Mutating a nanobody against a Bacillus recombinase family protein

The target was a recombinase family protein from Bacillus, possibly a single domain of it.

Target sequence: MELKDKIKRVAIYLRKSRNNEGEETEETLAKHRKRLLDIAEKNNWESKLFQEVGSSMDENRPEYQKMIYEIKENLFDAVLSVNLARVTRDDAETPKFMSLLRQEDVLFITNSERIYDLEIQEDWQALKFTGFVK

Starting nanobody: EVQLVESGGGVVQPGRSLRLSCAASGFTISLYGMHWVRQAPGKGLEWIGNILGRGITDYNPSLKSLVTISRDDSTNTLYLQMNSLRAEDTAIYYCARNLVFGNYFYGDYELSWGKGTLVTVSS

Structure prediction before any mutation:
Amino acid sequence: MELKDKIKRVAIYLRKSRNNEGEETEETLAKHRKRLLDIAEKNNWESKLFQEVGSSMDENRPEYQKMIYEIKENLFDAVLSVNLARVTRDDAETPKFMSLLRQEDVLFITNSERIYDLEIQEDWQALKFTGFVK
Amino acid sequence: EVQLVESGGGVVQPGRSLRLSCAASGFTISLYGMHWVRQAPGKGLEWIGNILGRGITDYNPSLKSLVTISRDDSTNTLYLQMNSLRAEDTAIYYCARNLVFGNYFYGDYELSWGKGTLVTVSS
Repeated sequence: MELKDKIKRVAIYLRKSRNNEGEETEETLAKHRKRLLDIAEKNNWESKLFQEVGSSMDENRPEYQKMIYEIKENLFDAVLSVNLARVTRDDAETPKFMSLLRQEDVLFITNSERIYDLEIQEDWQALKFTGFVK
Repeated sequence: EVQLVESGGGVVQPGRSLRLSCAASGFTISLYGMHWVRQAPGKGLEWIGNILGRGITDYNPSLKSLVTISRDDSTNTLYLQMNSLRAEDTAIYYCARNLVFGNYFYGDYELSWGKGTLVTVSS
């Protein structure tokens, strides 16, 4: 059985990012949202959108907190996002998030549709690597 | 000793294609997995994609249609094929080995990078 055949319920996490050229526009955020929703629809996954509202500098992140709570309640098989950097904020949070996913048997999926199984060491290492280069 | 040596960079005109190479020594690339990363002048690092030890590839979606990563296990060499190059693709291109854990926990790991090869896309 392939990994994607085990996925039925997906948490979609979405927020604006910030780089040297400034904060992402609402238009770019909408393109990411459409892409992620299309991925879930294409695969017949039930999805719930956790989209942060407001500036990428807002440290409250209520949708992230809701998603983490629901992951601990075993409501999802995977988290789908643009990339890891849009989900976790820093090097301290990242290993905690990745450990939670592994502990709860939740996969991580990027908008490239790559599925990371954090029980597989090579997948953990590869996903973590992408966090260093953003 | 782990070494990664990138080559194949240079000045190219917009719209052209270019293939970069990364010669690896001191480890077997098919056992670890490899990444390509770039850094444009004055910018941060940008992940291009990878090929894992088990052969799976993944790409930055913004670059997916323009790049292809492959490897030749018999020569222990990683490749990056780039097509339809644009001025914004001007950057130093690095190959890197996938992370290797260095102690008891996932928070401690080893990064192995090459020195990079410069690609300048200019008319």

The site centred on a helical stretch of the target, from Q121 to V133, with acidic E122 and D123 near one end and hydrophobic F129, F132 and V133 at the other. Beside it lay strand residues T110, R114 and Y116 and loop residue S112.

Numbering is sequential along each chain and follows no antibody scheme, and all mutations were in the binder. Every structure and change in binding described here was computed, not measured.

1. The first design combined H35→V, R54→S and N98→S. Binder H35 had rested against target A126 and F129, R54 had formed salt bridges with target E122 and D123, and N98 had touched target Q125 and hydrogen-bonded to the A126 backbone. Under these mutations, the interface was predicted to become far weaker, so the starting nanobody remained the running best. No reliable pose emerged, and the loss could not be assigned to any one change.

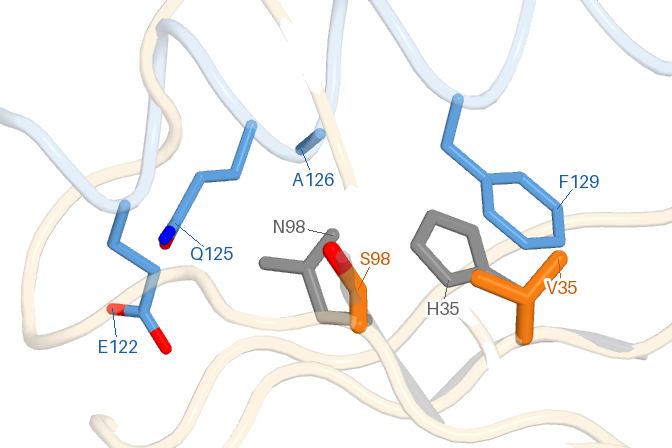
N98→S and H35→V on the earlier pose near target E122, Q125, A126 and F129, with old side chains gray, new ones orange and target residues blue. Only one of the repeated predictions is pictured each time, with dashes for its possible hydrogen bonds; the discussion ignores those that don't recur across predictions.

2. L99→E, F101→K and Y106→D put charges into CDR3. Binder L99 had contacted target Q125, K128, F129 and F132, F101 had lain against target W124 and Q125, and Y106 had no regular partner. The modelled interface was worse than that of the running best. E99 only grazed target Q125, neither K101 nor D106 held a contact, and binder N98 and Y109 lost their contacts with target A126 and F132. Charged groups probably made poor substitutes for nonpolar ones on this partly aromatic surface.

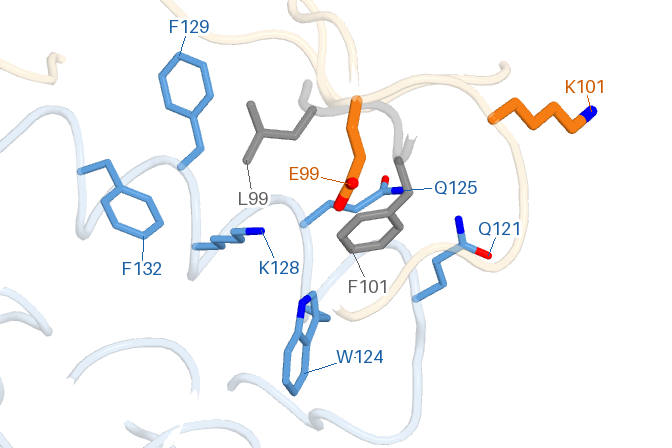
L99→E and F101→K with target W124, Q125, K128, F129 and F132.

3. A96→Y enlarged a CDR3 residue that had sat against target F129. According to the prediction, this variant bound far worse than the running best. It could not be placed with confidence, plausibly because the space beside F129 admitted a methyl group but not a phenol ring.

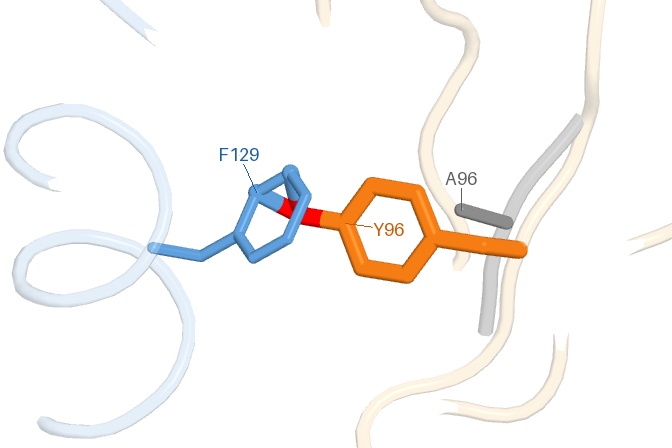
A96→Y beside target F129.

4. G53→S, Y109→F and L111→R came together. The backbone of binder G53 had hydrogen-bonded to target E122, Y109 had touched target F132, and L111 had touched both F129 and F132. The mutations were predicted to leave a poorer binder than the running best. S53 added a hydrogen bond to target E122 and F109 kept its partner, but R111 made no lasting contact, and binder L99 came away from target K128 and F129. Replacing leucine with a charge was the likeliest cause, though it was not tested alone.

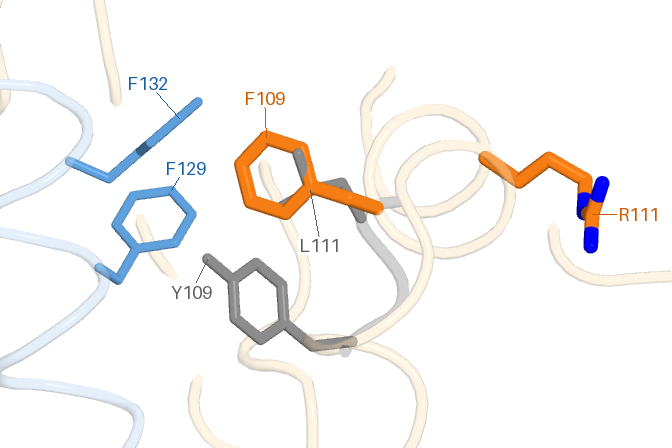
Y109→F and L111→R near target F129 and F132, with the old binder laid onto the new pose.

5. G33→I, L52→N and G107→D changed one residue in each CDR. Binder G33 had only brushed target E122, L52 had leaned on it, and G107 had no steady partner. The computed interface became stronger, and this design became the running best. I33 lay against target E122 and A126, with a backbone hydrogen bond to E122. N52 met target R114, and D107 formed a salt bridge with target K128. Binder N50 also gained hydrogen bonds to target R114 and Y116. Together these gains apparently outweighed the bonds to E122 lost by binder G53 and R54.

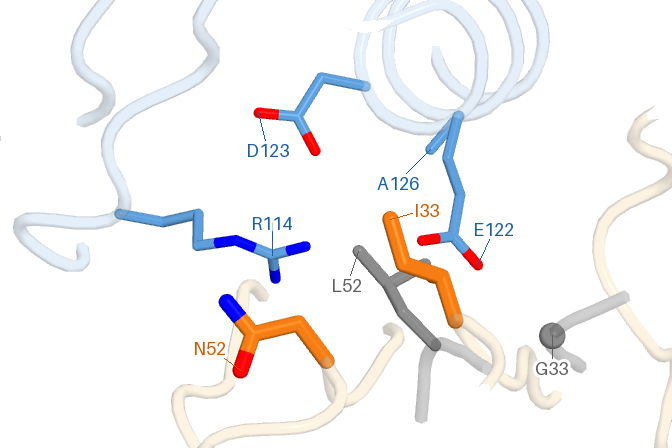
G33→I and L52→N with target R114, E122, D123 and A126.

6. N50→F and Y106→L were made on that new background. Binder N50, in CDR2, had hydrogen-bonded to target R114 and Y116, while Y106 had skimmed target W124. The predicted interface was far worse than that of the running best, with no dependable pose. Phenylalanine's bulk and lack of hydrogen-bonding groups offered a likely explanation, although L106 may have contributed.

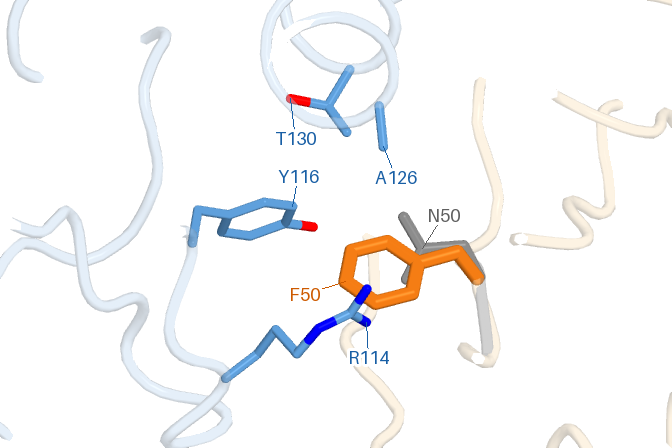
N50→F on the earlier pose, near target R114, Y116, A126 and T130.

7. F105→A removed a CDR3 ring that had nestled against target R102, Q121 and W124. In the prediction, the variant bound much more weakly than the running best. Its placement was uncertain, but alanine was presumably too small to span those three residues.

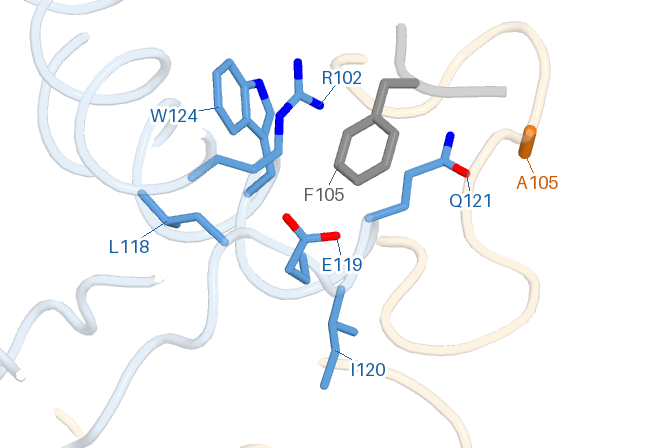
F105→A on the earlier pose, near target R102, Q121 and W124.

8. Y106→G removed the neighbouring ring, from a residue in only glancing contact with target W124. The mutation was predicted to make a better binder than the running best, and it was kept. G106 lightly touched target W124 and K128, and binder N103 gained a backbone hydrogen bond to target Q121. Glycine's freer backbone may have let the loop settle against the helix.

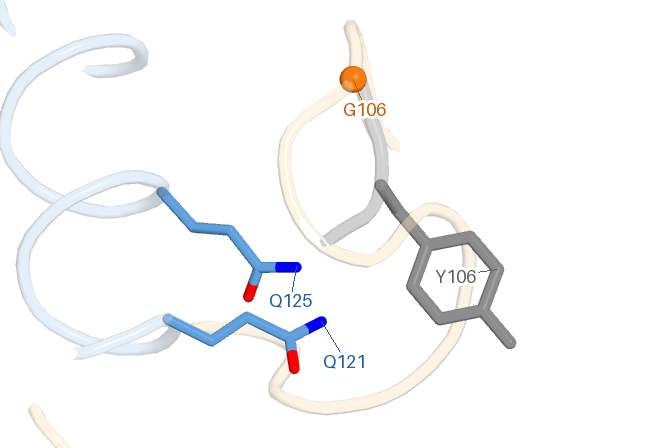
Y106→G with target Q121 and Q125.

9. This design carried I33→H, I56→E and N103→S. Binder I33 had lain against target E122 and A126, I56 had met target R114 through packing and a backbone hydrogen bond, and the N103 backbone had bonded to target Q121. The interface was predicted to weaken greatly, and no trustworthy pose was found. Exchanging two isoleucines for polar residues may have cost packing, but the three effects could not be separated.

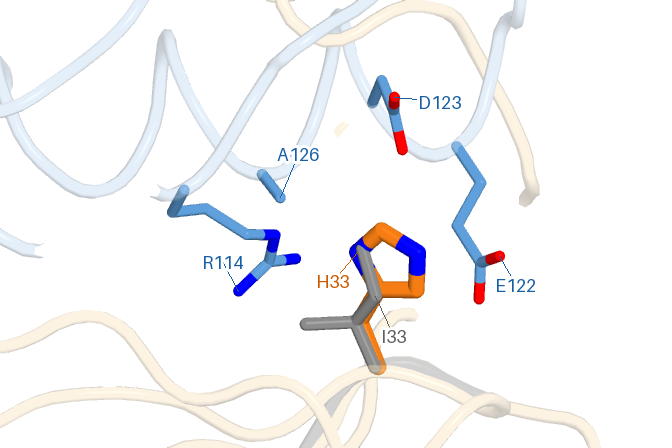
I33→H on the earlier pose, near target R114, E122, D123 and A126.

10. H35→L was paired with V100→T. Binder H35 had touched target A126 and F129, and V100 had touched target E122. The computed interface fell far below that of the running best, without a settled pose. As with valine in design 1, an aliphatic group may have been a poor replacement for histidine's flat, polar ring, though neither mutation was made alone.

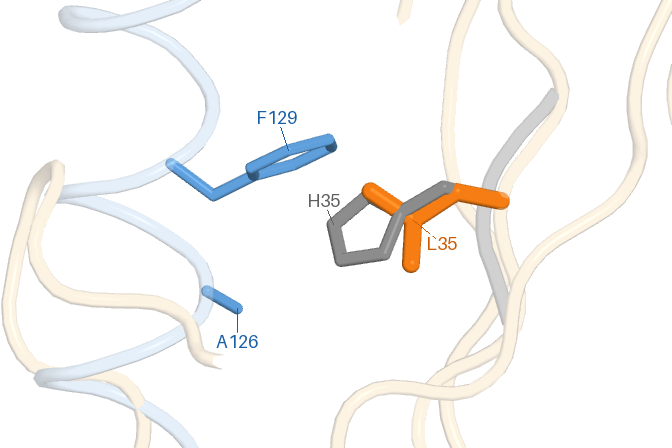
H35→L on the earlier pose, beside target A126 and F129.

11. D58→E lengthened a CDR2 side chain by one methylene. The aspartate had hydrogen-bonded to target T110, S112 and Y116 and rested against R114. According to the prediction, the variant bound far worse than the running best, and its position was unresolved. Since the charge was unchanged, the hydrogen-bond network probably depended on aspartate's exact reach.

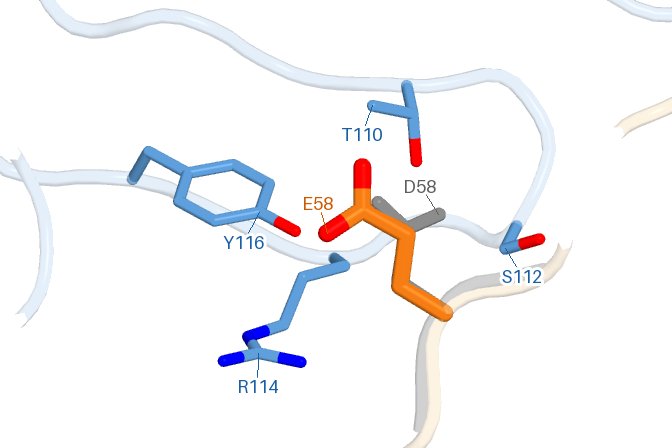
D58→E on the earlier pose, among target T110, S112, R114 and Y116.

12. D58→T, N98→Y and F105→I were combined. Binder D58 had held the network just described, N98 had touched target A126 and bonded to the E122 backbone, and F105 had covered target R102, E119, I120, Q121 and W124. The result was expected to be a far poorer binder than the running best. No convincing pose appeared, and any of the three changes could have been responsible.

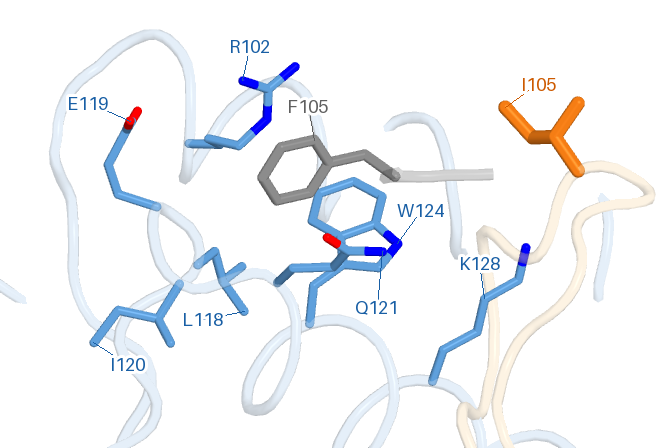
F105→I on the earlier pose, near target R102, E119, I120, Q121 and W124.

13. H35→L returned alongside N50→Y. Binder H35 had contacted target A126 and F129, and N50 had bonded to target R114 and Y116. The modelled interface became far weaker, with no reliable placement. Both aromatic replacements for N50 may have been too bulky, but H35→L, shared with design 10, could also have explained this result.

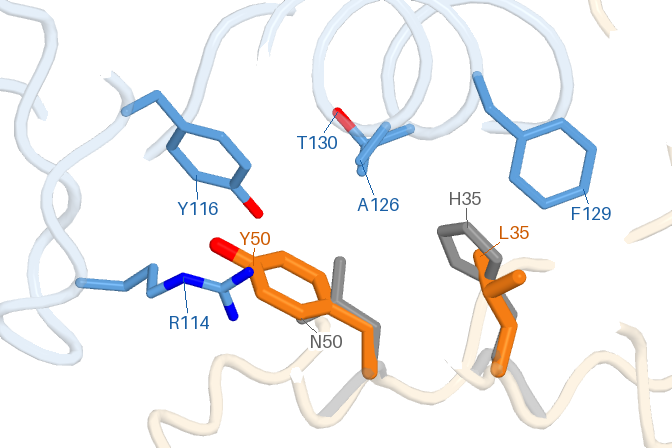
N50→Y and H35→L on the earlier pose, near target R114, Y116, A126 and F129.

14. F105→I was made alone, replacing the ring that had covered target R102, E119 to Q121, and W124. The predicted interface was far worse than that of the running best. The pose shifted, I105 found no stable partner, and binder N103 lost its bond to target Q121. Taken with F105→A, this suggested that the position needed a broad aromatic face and that hydrophobicity was not enough.

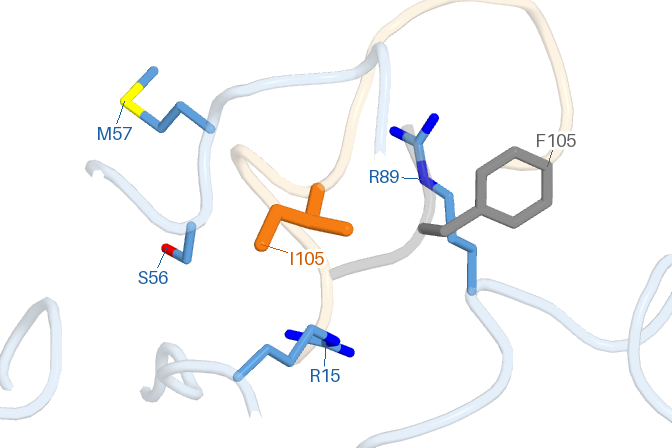
F105→I near target R15, S56, M57 and R89, with the old binder laid onto the new pose.

15. Y109→G removed a CDR3 side chain that had rested on target F132. By the prediction, this variant bound far less well than the running best. G109 held no contact, binder Y104 lost a backbone hydrogen bond to target Q121, and F105 parted from target E119 and Q121. The ring probably both covered F132, as phenylalanine had in design 4, and braced the loop.

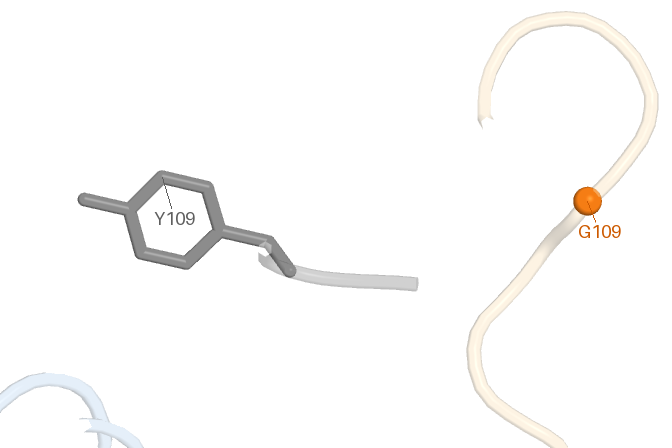
Y109→G, with the old binder laid onto the new pose.

16. T57→A was paired with D108→G. Binder T57 had grazed target S112 and R114, and D108 had no consistent partner. The pair was predicted to give a better binder than the running best, and it was kept. A57 grazed the same residues, G108 remained without a partner, and binder F105 lost contact with target E119. These contacts did not explain the gain.

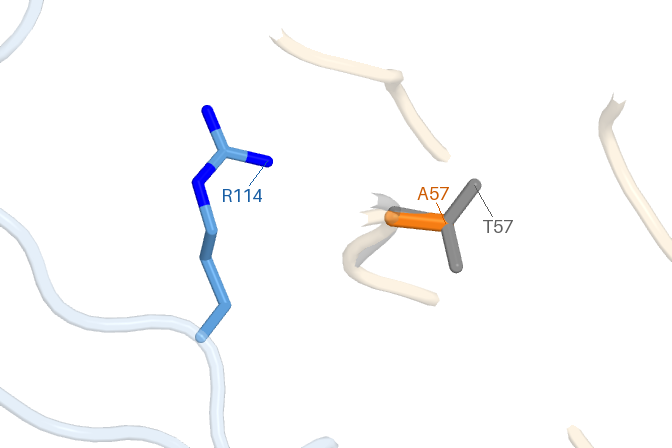
T57→A beside target R114.

Design 16 was the best overall, with predicted binding far better than at the start. It carried G33→I, L52→N, T57→A, Y106→G, G107→D and D108→G.

Final nanobody: EVQLVESGGGVVQPGRSLRLSCAASGFTISLYIMHWVRQAPGKGLEWIGNINGRGIADYNPSLKSLVTISRDDSTNTLYLQMNSLRAEDTAIYYCARNLVFGNYFGDGYELSWGKGTLVTVSS

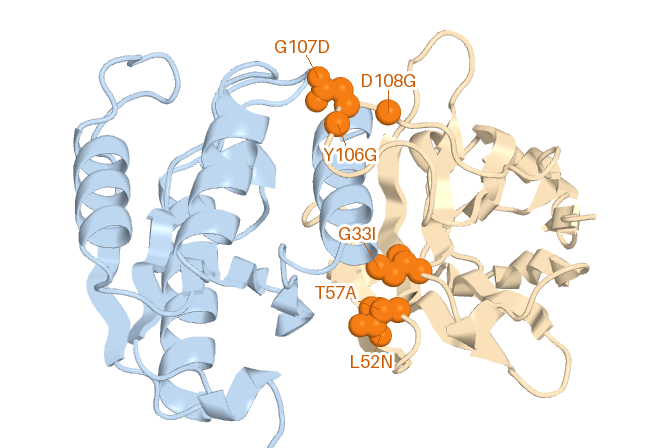
The final complex, with the target pale blue, the binder pale orange and side chains that differ from the start as orange spheres.

The predictions favored nonpolar cover for the target's F129, F132 and V133 patch, supplied by binder V37, L45, W47, Y109, L111 and W113. Along the same helix, they favored an aromatic F105 against target W124, and the best design held I33, H35 and N98 around target A126, although those three were never varied alone. At the target's strands, they favored short polar side chains: aspartate at binder position 58 for T110, S112 and Y116 and, less certainly, asparagine at 50 for R114 and Y116.

Glycine suited binder position 106 and was accepted at 108, where the old side chains had made little contact. The predictions argued against bulk at 96, extra length at 58 and loss of the rings at 105 or 109. On the weaker evidence of combined mutations, they also disfavored charges at 99, 101 and 111, aromatic residues at 50 and aliphatic ones at 35.